# Shaping a minibinder against F420-dependent glucose-6-phosphate dehydrogenase

The target is F420-dependent glucose-6-phosphate dehydrogenase from Actinomycetes, an enzyme that oxidizes glucose-6-phosphate using the cofactor F420. The site spans several loops and helices, mixing charged, polar and hydrophobic side chains.

Target sequence: MHIVIGLPNHIARVGGSLITEWAQRAEQYGFAGVTTIDRVVYPSLDSIVALSVAAGATRDLRLITNVLLAPLYPAAPLAKQLASLADISGNRLTLGLGVGRRTDDYTATGADFHQRGRVFDQTLELMRRAWQVDVVTGEVPLCPAPVQIPVLFGGASPATLRRVTTVGDGWAAGAVRDYTNQSSFADRVRVAWQQAGRTGKPWLNASVNFAFGDAATVHAGQANLRSYYGFVPEYAELNVADMVASPRDAVATVRAYRDLGFDGLLFHPTVASLHQLERLADAVL

Starting minibinder: MIFEFAKTKEELMKMLKKMYKEFEKLVKKYPNKKYEKLLKKFKKLYEKMKKIYNEGGYSDDAFFFLIEEMEEGIIFETMEVISKYR

The predicted pose of the binder on its target:
């Protein structure tokens, strides 16, 4: 099973200089990749920019969005940015994509919250054509060369199943551990994949939040989750209660998702300290 | 999307209550283990959201964020089953 660590891009007021060293250390410790969380209206660093820094700082590390909120962005520039990152990184990019559920992000970007599903499907089709070097607008292609970027979809709706089986490569489960419901939906993905006549197997990623250290460190991680989800206190407390706060819990979590047939487990830090990488690597690598 | 069926937390709670009543009747009329398991999950979801709704303090946006992040799969699966028998 692939073990991935999050860049701290989503942590409020993180210093941008940390991203380079974090990515280099993640590669040195033997993580399969680094990953980012996308959000516009928060005092955090951008998902694509942070991964682009990581791409330049590393040679073999996978670069994963988890998840990028595609309907927030103009489709043609987004398609070009992602193809550029895939090319520059030497084909190390994997996309977790979703629509997002924060209306303030939609207001801030001028995107239409009520059309997000339809816009997402239109964006997916434009990106597919652009990445095949088709002319999608104007008189010339958007991209310099063909690129094939693996795409995982978040969510648990009928549209999620359709997207995974028709235009995707797998599924990205949410960050709160719910083995029963996640296993059930993963089985629905596997069945729908087979029924659609797809070859191979769908790729399945799970996600968790973590913070390792003394009580003060764990409390700082919990405070980060309360800030990140502050407008939804019940969901904030659910994330706080579910946060992986010990090496033993991390090892048990790896085993649980492996036994459920998940291919990757993405650990998102809640504390922006390089000690988090070292402690996680010691526990699960 | 759940916003296609309800635009306020009040409308969403009315929809969930109606779905719960309709699905409960359906499972009684057409019993099987798959539907009984789903009904148990939907009941747990409904009671959780009802408690949060009655406590107050959530905007419509926050209430929808919560239910979509946690429970949208159960809601859509239940809608799908109900629609088969209409």
């Amino acid at each position: 099973m692939h073990i991935v660590i999050g860049l701290p891009n989503h942590i409020a007021r993180v210093g941008g200089s940390l991203i380079t060293e974090w990515a280099q250390r993640a590669e040195q410790y033997g993580f399969a990749g680094v990953t980012t969380i996308d959000r516009v209206v928060y005092p955090s660093l951008d998902s694509i920019v942070a991964l682009s820094v990581a791409a330049g700082a590393t040679r073999d590390l996978r670069l994963i969005t988890n998840v990028l909120l595609a309907p927030l962005y103009p489709a043609a520039p987004l398609a070009k940015q992602l193809a550029s990152l895939a090319d520059i990184s030497g084909n190390r990019l994997t996309l977790g994509l979703g629509v997002g559920r924060r209306t303030d992000d939609y207001t801030a970007t001028g995107a239409d919250f009520h059309q997000r599903g339809r816009v997402f499907d239109q964006t997916l089709e434009l990106m597919r054509r652009a990445w095949q070097v088709d002319v999608v607008t104007g008189e010339v292609p958007l991209c310099p060369a063909p690129v094939q970027i693996p795409v995982l979809f978040g969510g648990a709706s009928p549209a999620t199943l359709r997207r995974v089986t028709t235009v995707g490569d797998g599924w990205a489960a949410g960050a709160v551990r719910d083995y029963t419901n996640q296993s059930s939906f993963a089985d629905r993905v596997r069945v729908a994949w087979q029924q659609a006549g797809r070859t191979g197997k769908p790729w399945l990623n799970a996600s968790v939040n973590f913070a390792f250290g003394d009580a003060a460190t764990v409390h700082a991680g919990q405070a980060n989750l309360r800030s990140y989800y502050g407008f939804v206190p019940e969901y904030a407390e659910l994330n706080v209660a579910d946060m992986v706060a010990s090496p033993r819990d991390a090892v048990a979590t790896v085993r649980a998702y492996r036994d459920l047939g998940f291919d990757g487990l993405l650990f998102h830090p809640t504390v922006a300290s390089l000690h988090q990488l070292e402690r996680l690597a010691d526990a699960v690598l | 999307m759940i916003f296609e069926f309800a635009k306020t937390k009040e409308e969403l709670m009315k929809m969930l209550k109606k779905m719960y009543k309709e699905f409960e009747k359906l499972v009684k009329k057409y019993p099987n283990k798959k539907y009984e398991k789903l009904l148990k999950k939907f009941k747990k979801l409904y009671e959780k959201m009802k408690k949060i709704y009655n406590e107050g303090g959530y905007s419509d946006d926050a209430f929808f964020f919560l239910i979509e992040e946690m429970e949208e799969g159960i809601i859509f699966e239940t809608m799908e089953v109900i629609s088969k028998y209409r």

Every structure and binding outcome here is predicted by computer, not measured. Each design mutates the incumbent, the best binder so far, and is compared with it. The binder has 86 residues, so any residue numbered above 100 is the target's.

## Helix 3 and the loop before it

What does p.Leu66Phe/p.Met70Thr do to the starting binder?

Result: The design scores far below it. In the binder's third helix, Leu66 lies against target Val232, Glu234 and Tyr235, and Met70 against Tyr235 and Leu238. With a ring at 66 and a short polar group at 70, the binder cannot be placed reliably, so no new contacts explain the drop.

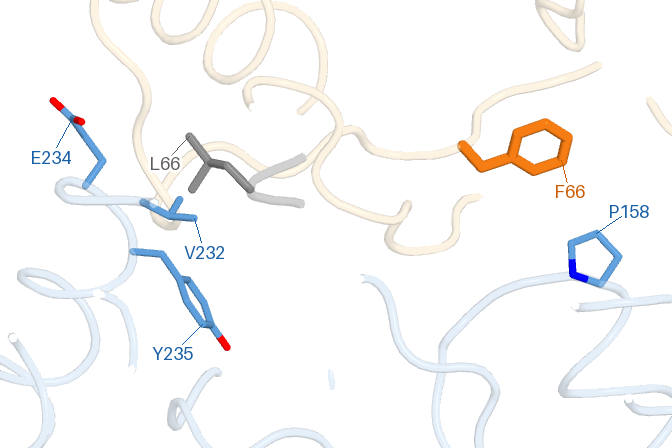
The p.Leu66Phe mutation, overlaid on the earlier pose, with the old side chain gray, the new one orange, and target Val232, Glu234 and Tyr235 blue. Dashes in these pictures mark polar contacts in a single prediction; the text follows the consensus of the predictions, so the two can differ.

How does p.Ala62Glu/p.Glu72Gln fare?

Result: The calculation strongly disfavors it and finds no dependable binding mode. Ala62 originally touches target Phe231, while Glu72 forms a salt bridge with Arg101 and a hydrogen bond to the Ala156 backbone. Adding charge beside a hydrophobic ring could be costly, as could neutralizing the salt bridge.

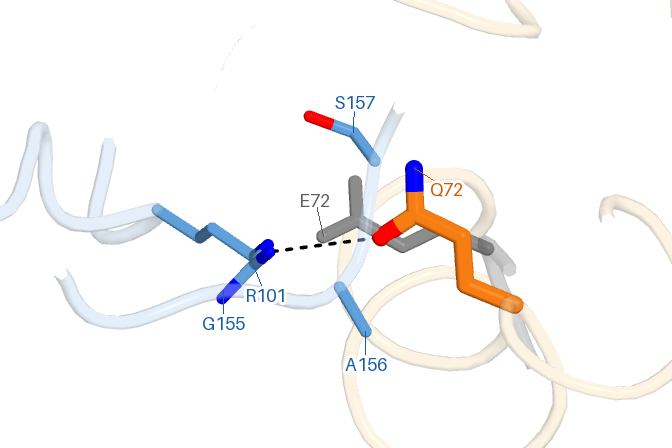
The p.Glu72Gln site with target Arg101, Ala156 and Ser157.

What about p.Tyr58Asn/p.Glu80Arg?

Result: It scores far below the incumbent, and its placement is uncertain. The binder's loop residue Tyr58 covers target Val232, Pro233 and Glu234 and hydrogen-bonds to the Glu234 backbone. Asparagine probably cannot cover that surface, and Arg80 would bring a like charge near target Arg188.

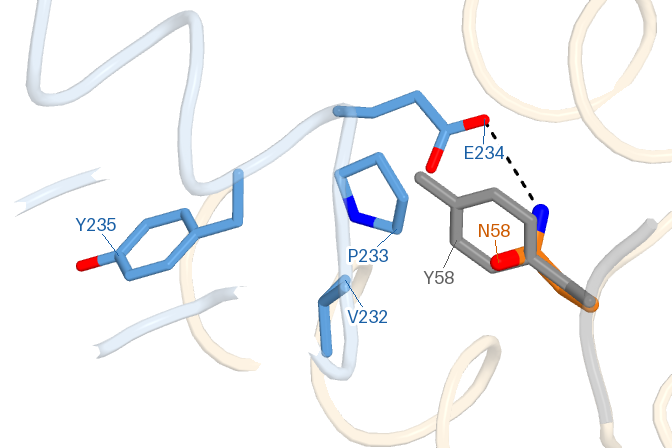
The p.Tyr58Asn site beside target Val232 through Tyr235.

Where does p.Phe65Gly/p.Leu66Phe land?

Result: Far below the incumbent, with no convincing complex. Binder Phe65 nestles among target Arg101, Arg102, Tyr229, Phe231, Val232 and Tyr235. Glycine removes that ring and tends to loosen helices, a plausible cause that this pair does not isolate.

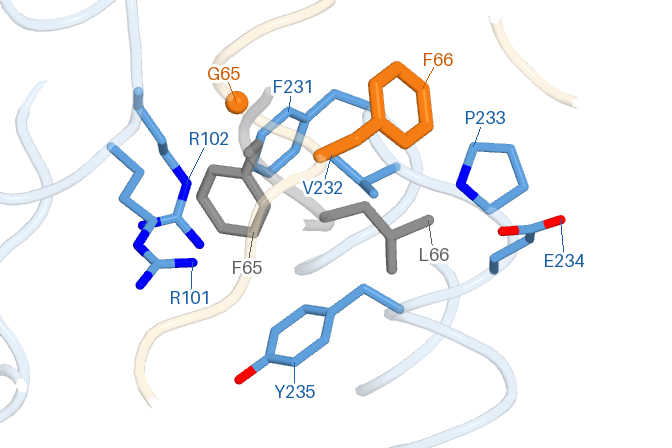
The p.Phe65Gly/p.Leu66Phe pair with target Arg101, Phe231, Val232 and Tyr235.

How is p.Phe65Trp/p.Phe76Tyr received?

Result: It is heavily disfavored, and no reliable arrangement emerges. Tryptophan may be too large for the niche Phe65 fills, while tyrosine adds a hydroxyl where Phe76 meets target Ser157 and Pro158. Either could be responsible.

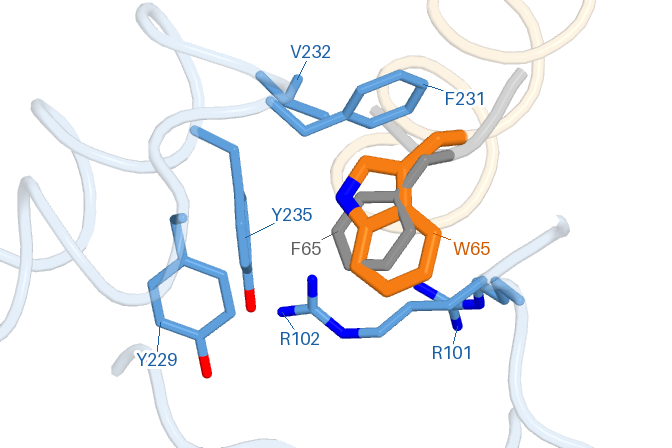
The p.Phe65Trp site amid target Arg101, Tyr229, Phe231 and Tyr235.

What follows from p.Glu72Arg/p.Phe76Met?

Result: This design also scores far below the incumbent, without a trustworthy pose. Reversing the charge at 72 may turn attraction to target Arg101 into repulsion, and flexible methionine replaces the flat ring against Pro158.

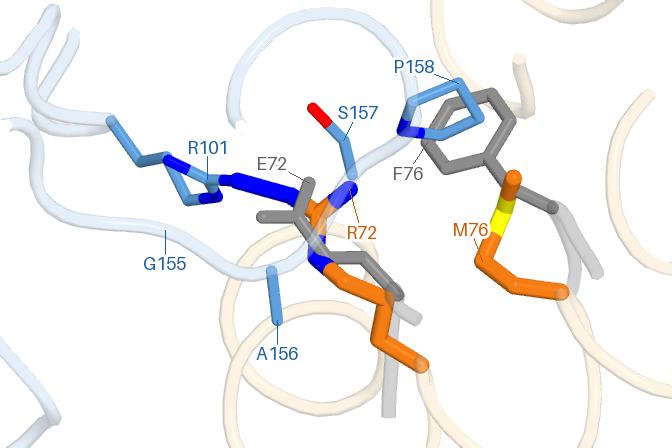
The p.Glu72Arg/p.Phe76Met pair near target Arg101, Ala156 and Pro158.

## Helix 2 and its neighbors on helix 3

What is the effect of p.Lys41Arg/p.Gly57Lys?

Result: The calculation favors it, and both mutations enter the incumbent. In helix 2, Arg41 hydrogen-bonds to target Asn181 just as lysine does. Loop position 57 has no lasting target contact before or after, so the contacts leave this gain unexplained.

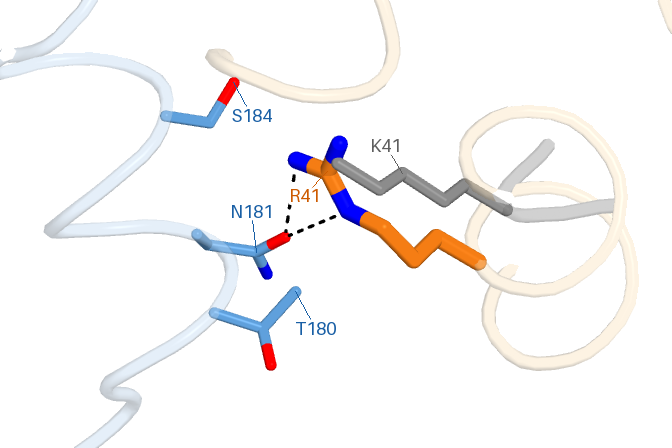
The p.Lys41Arg site with target Thr180, Asn181 and Ser184.

How does p.Lys48Ala/p.Glu68Leu/p.Glu69Ala compare?

Result: It scores far below the new incumbent. Position 68 loses salt bridges to target Arg101 and Arg116, and position 69 loses its bridge to Arg101 and hydrogen bond to Tyr235. Both still touch Arg101, while position 48 makes no consistent contact either way. Removing two acids from around one arginine may be the cost.

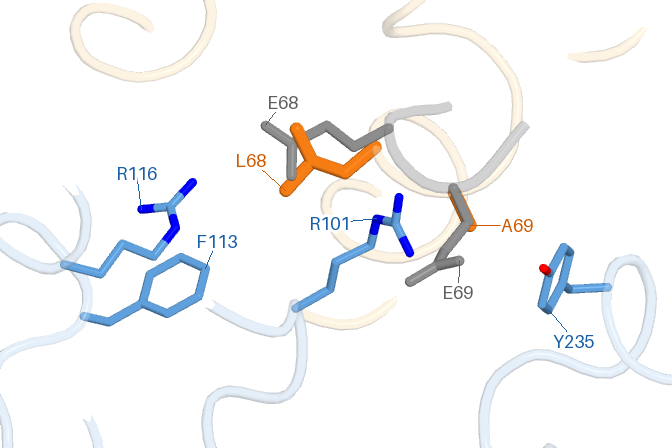
The p.Glu68Leu/p.Glu69Ala pair with target Arg101, Arg116 and Tyr235.

And p.Arg41Asp/p.Ala62Met?

Result: The pair is strongly disfavored. Short, acidic Asp41 only grazes target Asn181, losing the hydrogen bond, while Met62 leans on Phe231 more than alanine does. Lost reach at 41 or extra bulk at 62 could account for it.

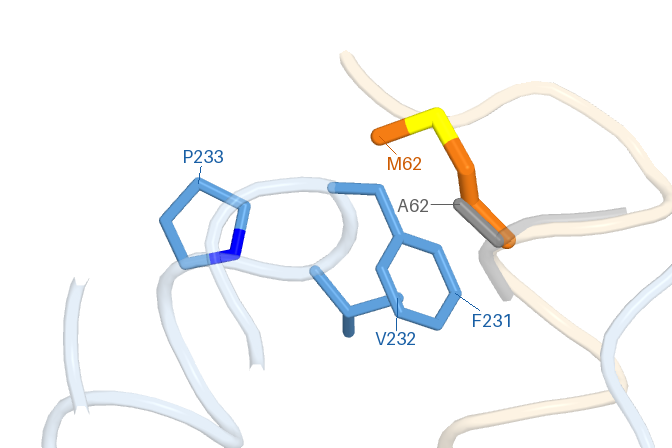
The p.Ala62Met site beside target Phe231, Val232 and Pro233.

What comes of p.Ile52Leu/p.Ile74Val?

Result: It scores above the incumbent and replaces it. Leu52 in helix 2 still rests on target Glu234, and the smaller Val74 in helix 3 nearly loses touch with Asn181. Binder Met70 trades Leu238 for Val176, and Leu66 leaves Val232. None of these shifts clearly explains the improvement.

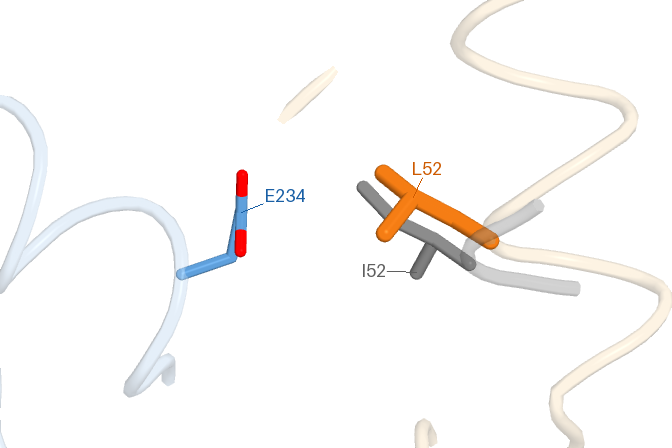
The p.Ile52Leu site next to target Glu234.

## Along the face of helix 3

How does p.Val74Asn/p.Glu77Gly do?

Result: The calculation puts it far below the incumbent. Glu77 hydrogen-bonds to target Ser184 and lies against Arg188. Glycine loses the bond and most of that contact, and Asn74 finds no stable partner. Binder Arg41 and Lys48 gain salt bridges to Asp178 and Glu234, respectively, which apparently do not compensate.

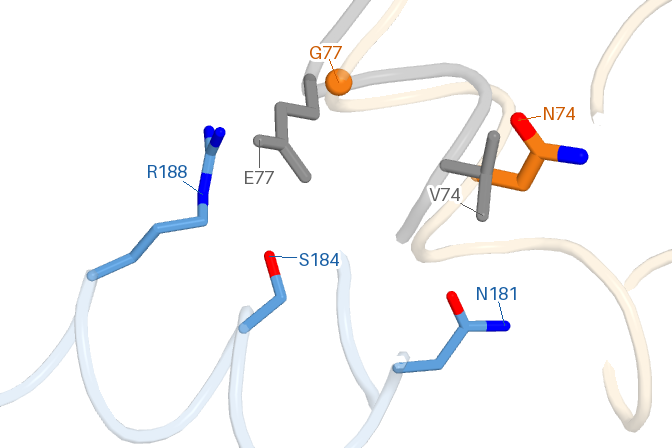
The p.Val74Asn/p.Glu77Gly pair with target Asn181, Ser184 and Arg188.

What happens with p.Ala62Ile/p.Met70Trp/p.Glu72Tyr?

Result: It is strongly disfavored despite new contacts. Ile62 meets target Phe231 and Val232, Trp70 exchanges Val176 and Tyr235 for Leu238, and Tyr72 reaches Trp171, Asn181 and Gln182. However, the salt bridge from 72 to Arg101 disappears, as does binder Asp61's hydrogen bond to Thr103. Added bulk seems a poor substitute for these polar links.

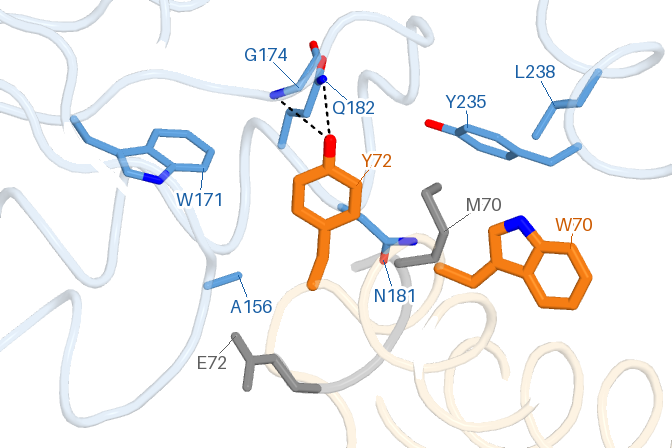
The p.Met70Trp/p.Glu72Tyr pair near target Trp171, Gln182 and Leu238, with the old binder overlaid on the new pose.

Where does p.Glu69Thr/p.Glu71Pro/p.Glu77Tyr stand?

Result: It scores far below the incumbent. Thr69 still touches target Tyr235 but makes no hydrogen bond to it, and Arg101 loses its salt bridges with both 69 and 72. Tyr77 keeps contact with Arg188 but drops the Ser184 bond. Proline at the peripheral position 71 may also distort the helix.

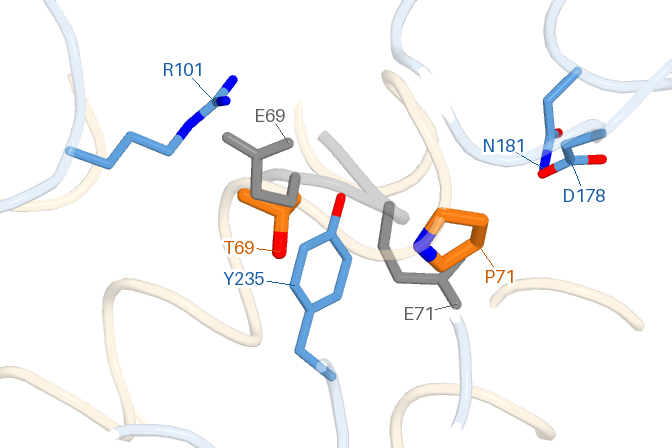
The p.Glu69Thr/p.Glu71Pro pair with target Arg101, Asp178, Asn181 and Tyr235.

What does p.Glu68Thr/p.Phe76Thr bring?

Result: The calculation disfavors it by a wide margin. Thr68 replaces the salt bridges to target Arg101 and Arg116 with a side-chain hydrogen bond to Arg101. Thr76 stays against Ser157 and Pro158 and adds hydrogen bonds to Arg188 and the Ala156 backbone. The missing ring, or threonine's weak taste for helices, may outweigh those additions.

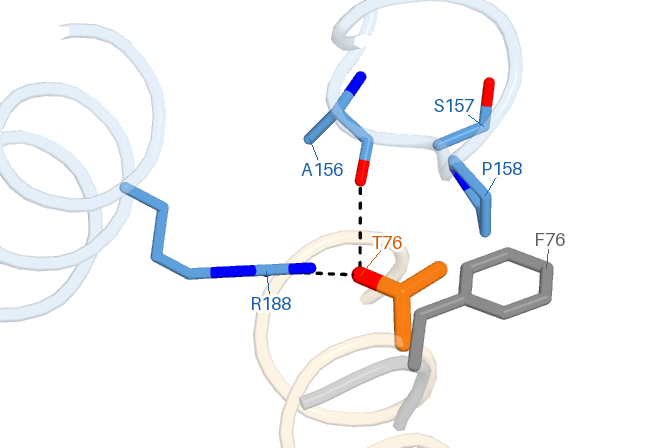
The p.Phe76Thr site with target Ala156, Ser157, Pro158 and Arg188.

How does p.Leu66Phe/p.Glu68Gly/p.Met70Thr turn out?

Result: It scores above the incumbent, and all three mutations carry forward. Phe66 adds target Val232 to its contacts with Glu234 and Tyr235, and Thr70 keeps Tyr235 while leaving Val176. Gly68 retains only a backbone hydrogen bond to Arg101, so the salt bridges at 68 appear dispensable here. Binder Phe76 now reaches Leu161, and Val74 settles against Asn181.

The same mutations at 66 and 70 are strongly disfavored in the starting binder. Gly68, the mutations adopted in between, or both could make the difference.

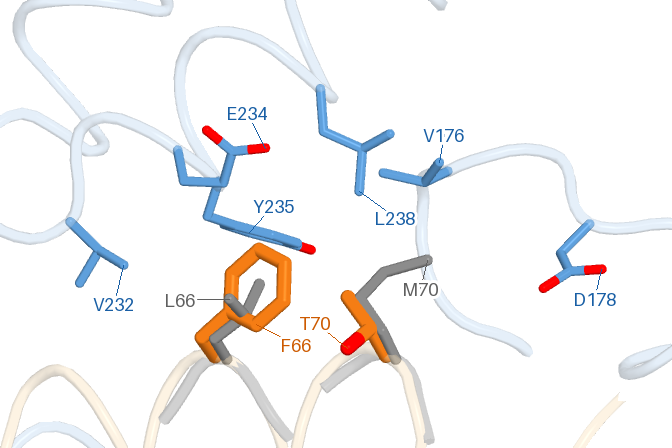
The p.Leu66Phe/p.Met70Thr pair with target Val176, Val232, Glu234 and Tyr235.

What about p.Leu52Val/p.Ala62Thr/p.Glu80Tyr?

Result: It falls far below the incumbent and cannot be placed with confidence. Tyrosine cannot form the salt bridge that Glu80 now makes with target Arg188. Valine shortens the side chain facing Glu234, and threonine adds polar bulk beside Phe231, so the cause remains open.

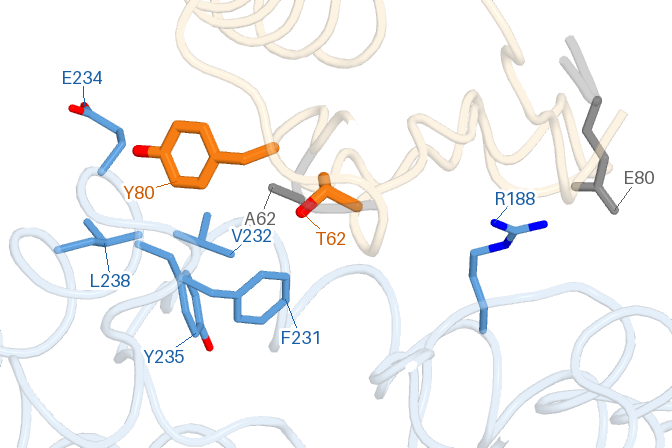
The p.Ala62Thr/p.Glu80Tyr pair, overlaid on the earlier pose, with target Arg188 and Phe231.

## The whole interface

The best design carries p.Lys41Arg/p.Ile52Leu/p.Gly57Lys/p.Leu66Phe/p.Glu68Gly/p.Met70Thr/p.Ile74Val. It scores far above the start, with a confidently predicted interface.

Final sequence: MIFEFAKTKEELMKMLKKMYKEFEKLVKKYPNKKYEKLLKRFKKLYEKMKKLYNEGKYSDDAFFFFIGETEEGVIFETMEVISKYR

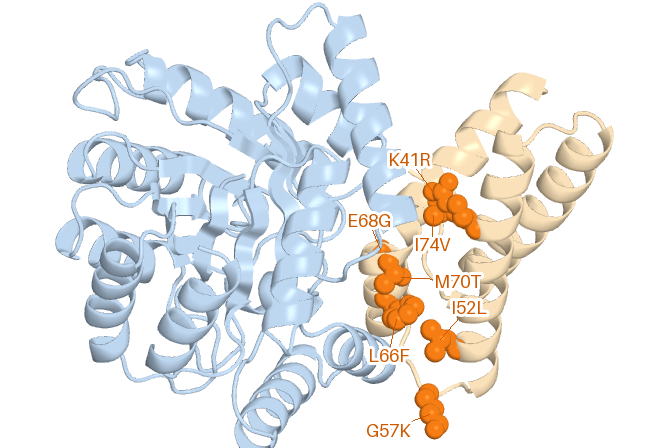
The final complex, with the target pale blue, the binder pale orange and the mutated side chains as orange spheres.

The predictions favor a binder that combines aromatic packing with well-placed acids. Binder Tyr58, Phe65 and, in this background, Phe66 cover the target's surface around Val232 and Tyr235, while Phe76 sits among Pro158, Leu161 and Phe185. Glu69 and Glu72 pair with target Arg101, and Glu80 with Arg188. Asp61, Arg41 and Glu77 hydrogen-bond to Thr103, Asn181 and Ser184, respectively.

The calculation disfavors designs that enlarge Ala62, replace the rings at 58, 65 or 76, or remove the acids at 69, 72, 77 or 80. Each of those mutations comes with others, so individual blame is an inference. Extra contacts alone do not ensure better predicted binding, and mutations disfavored in one background can belong to a favored design in another.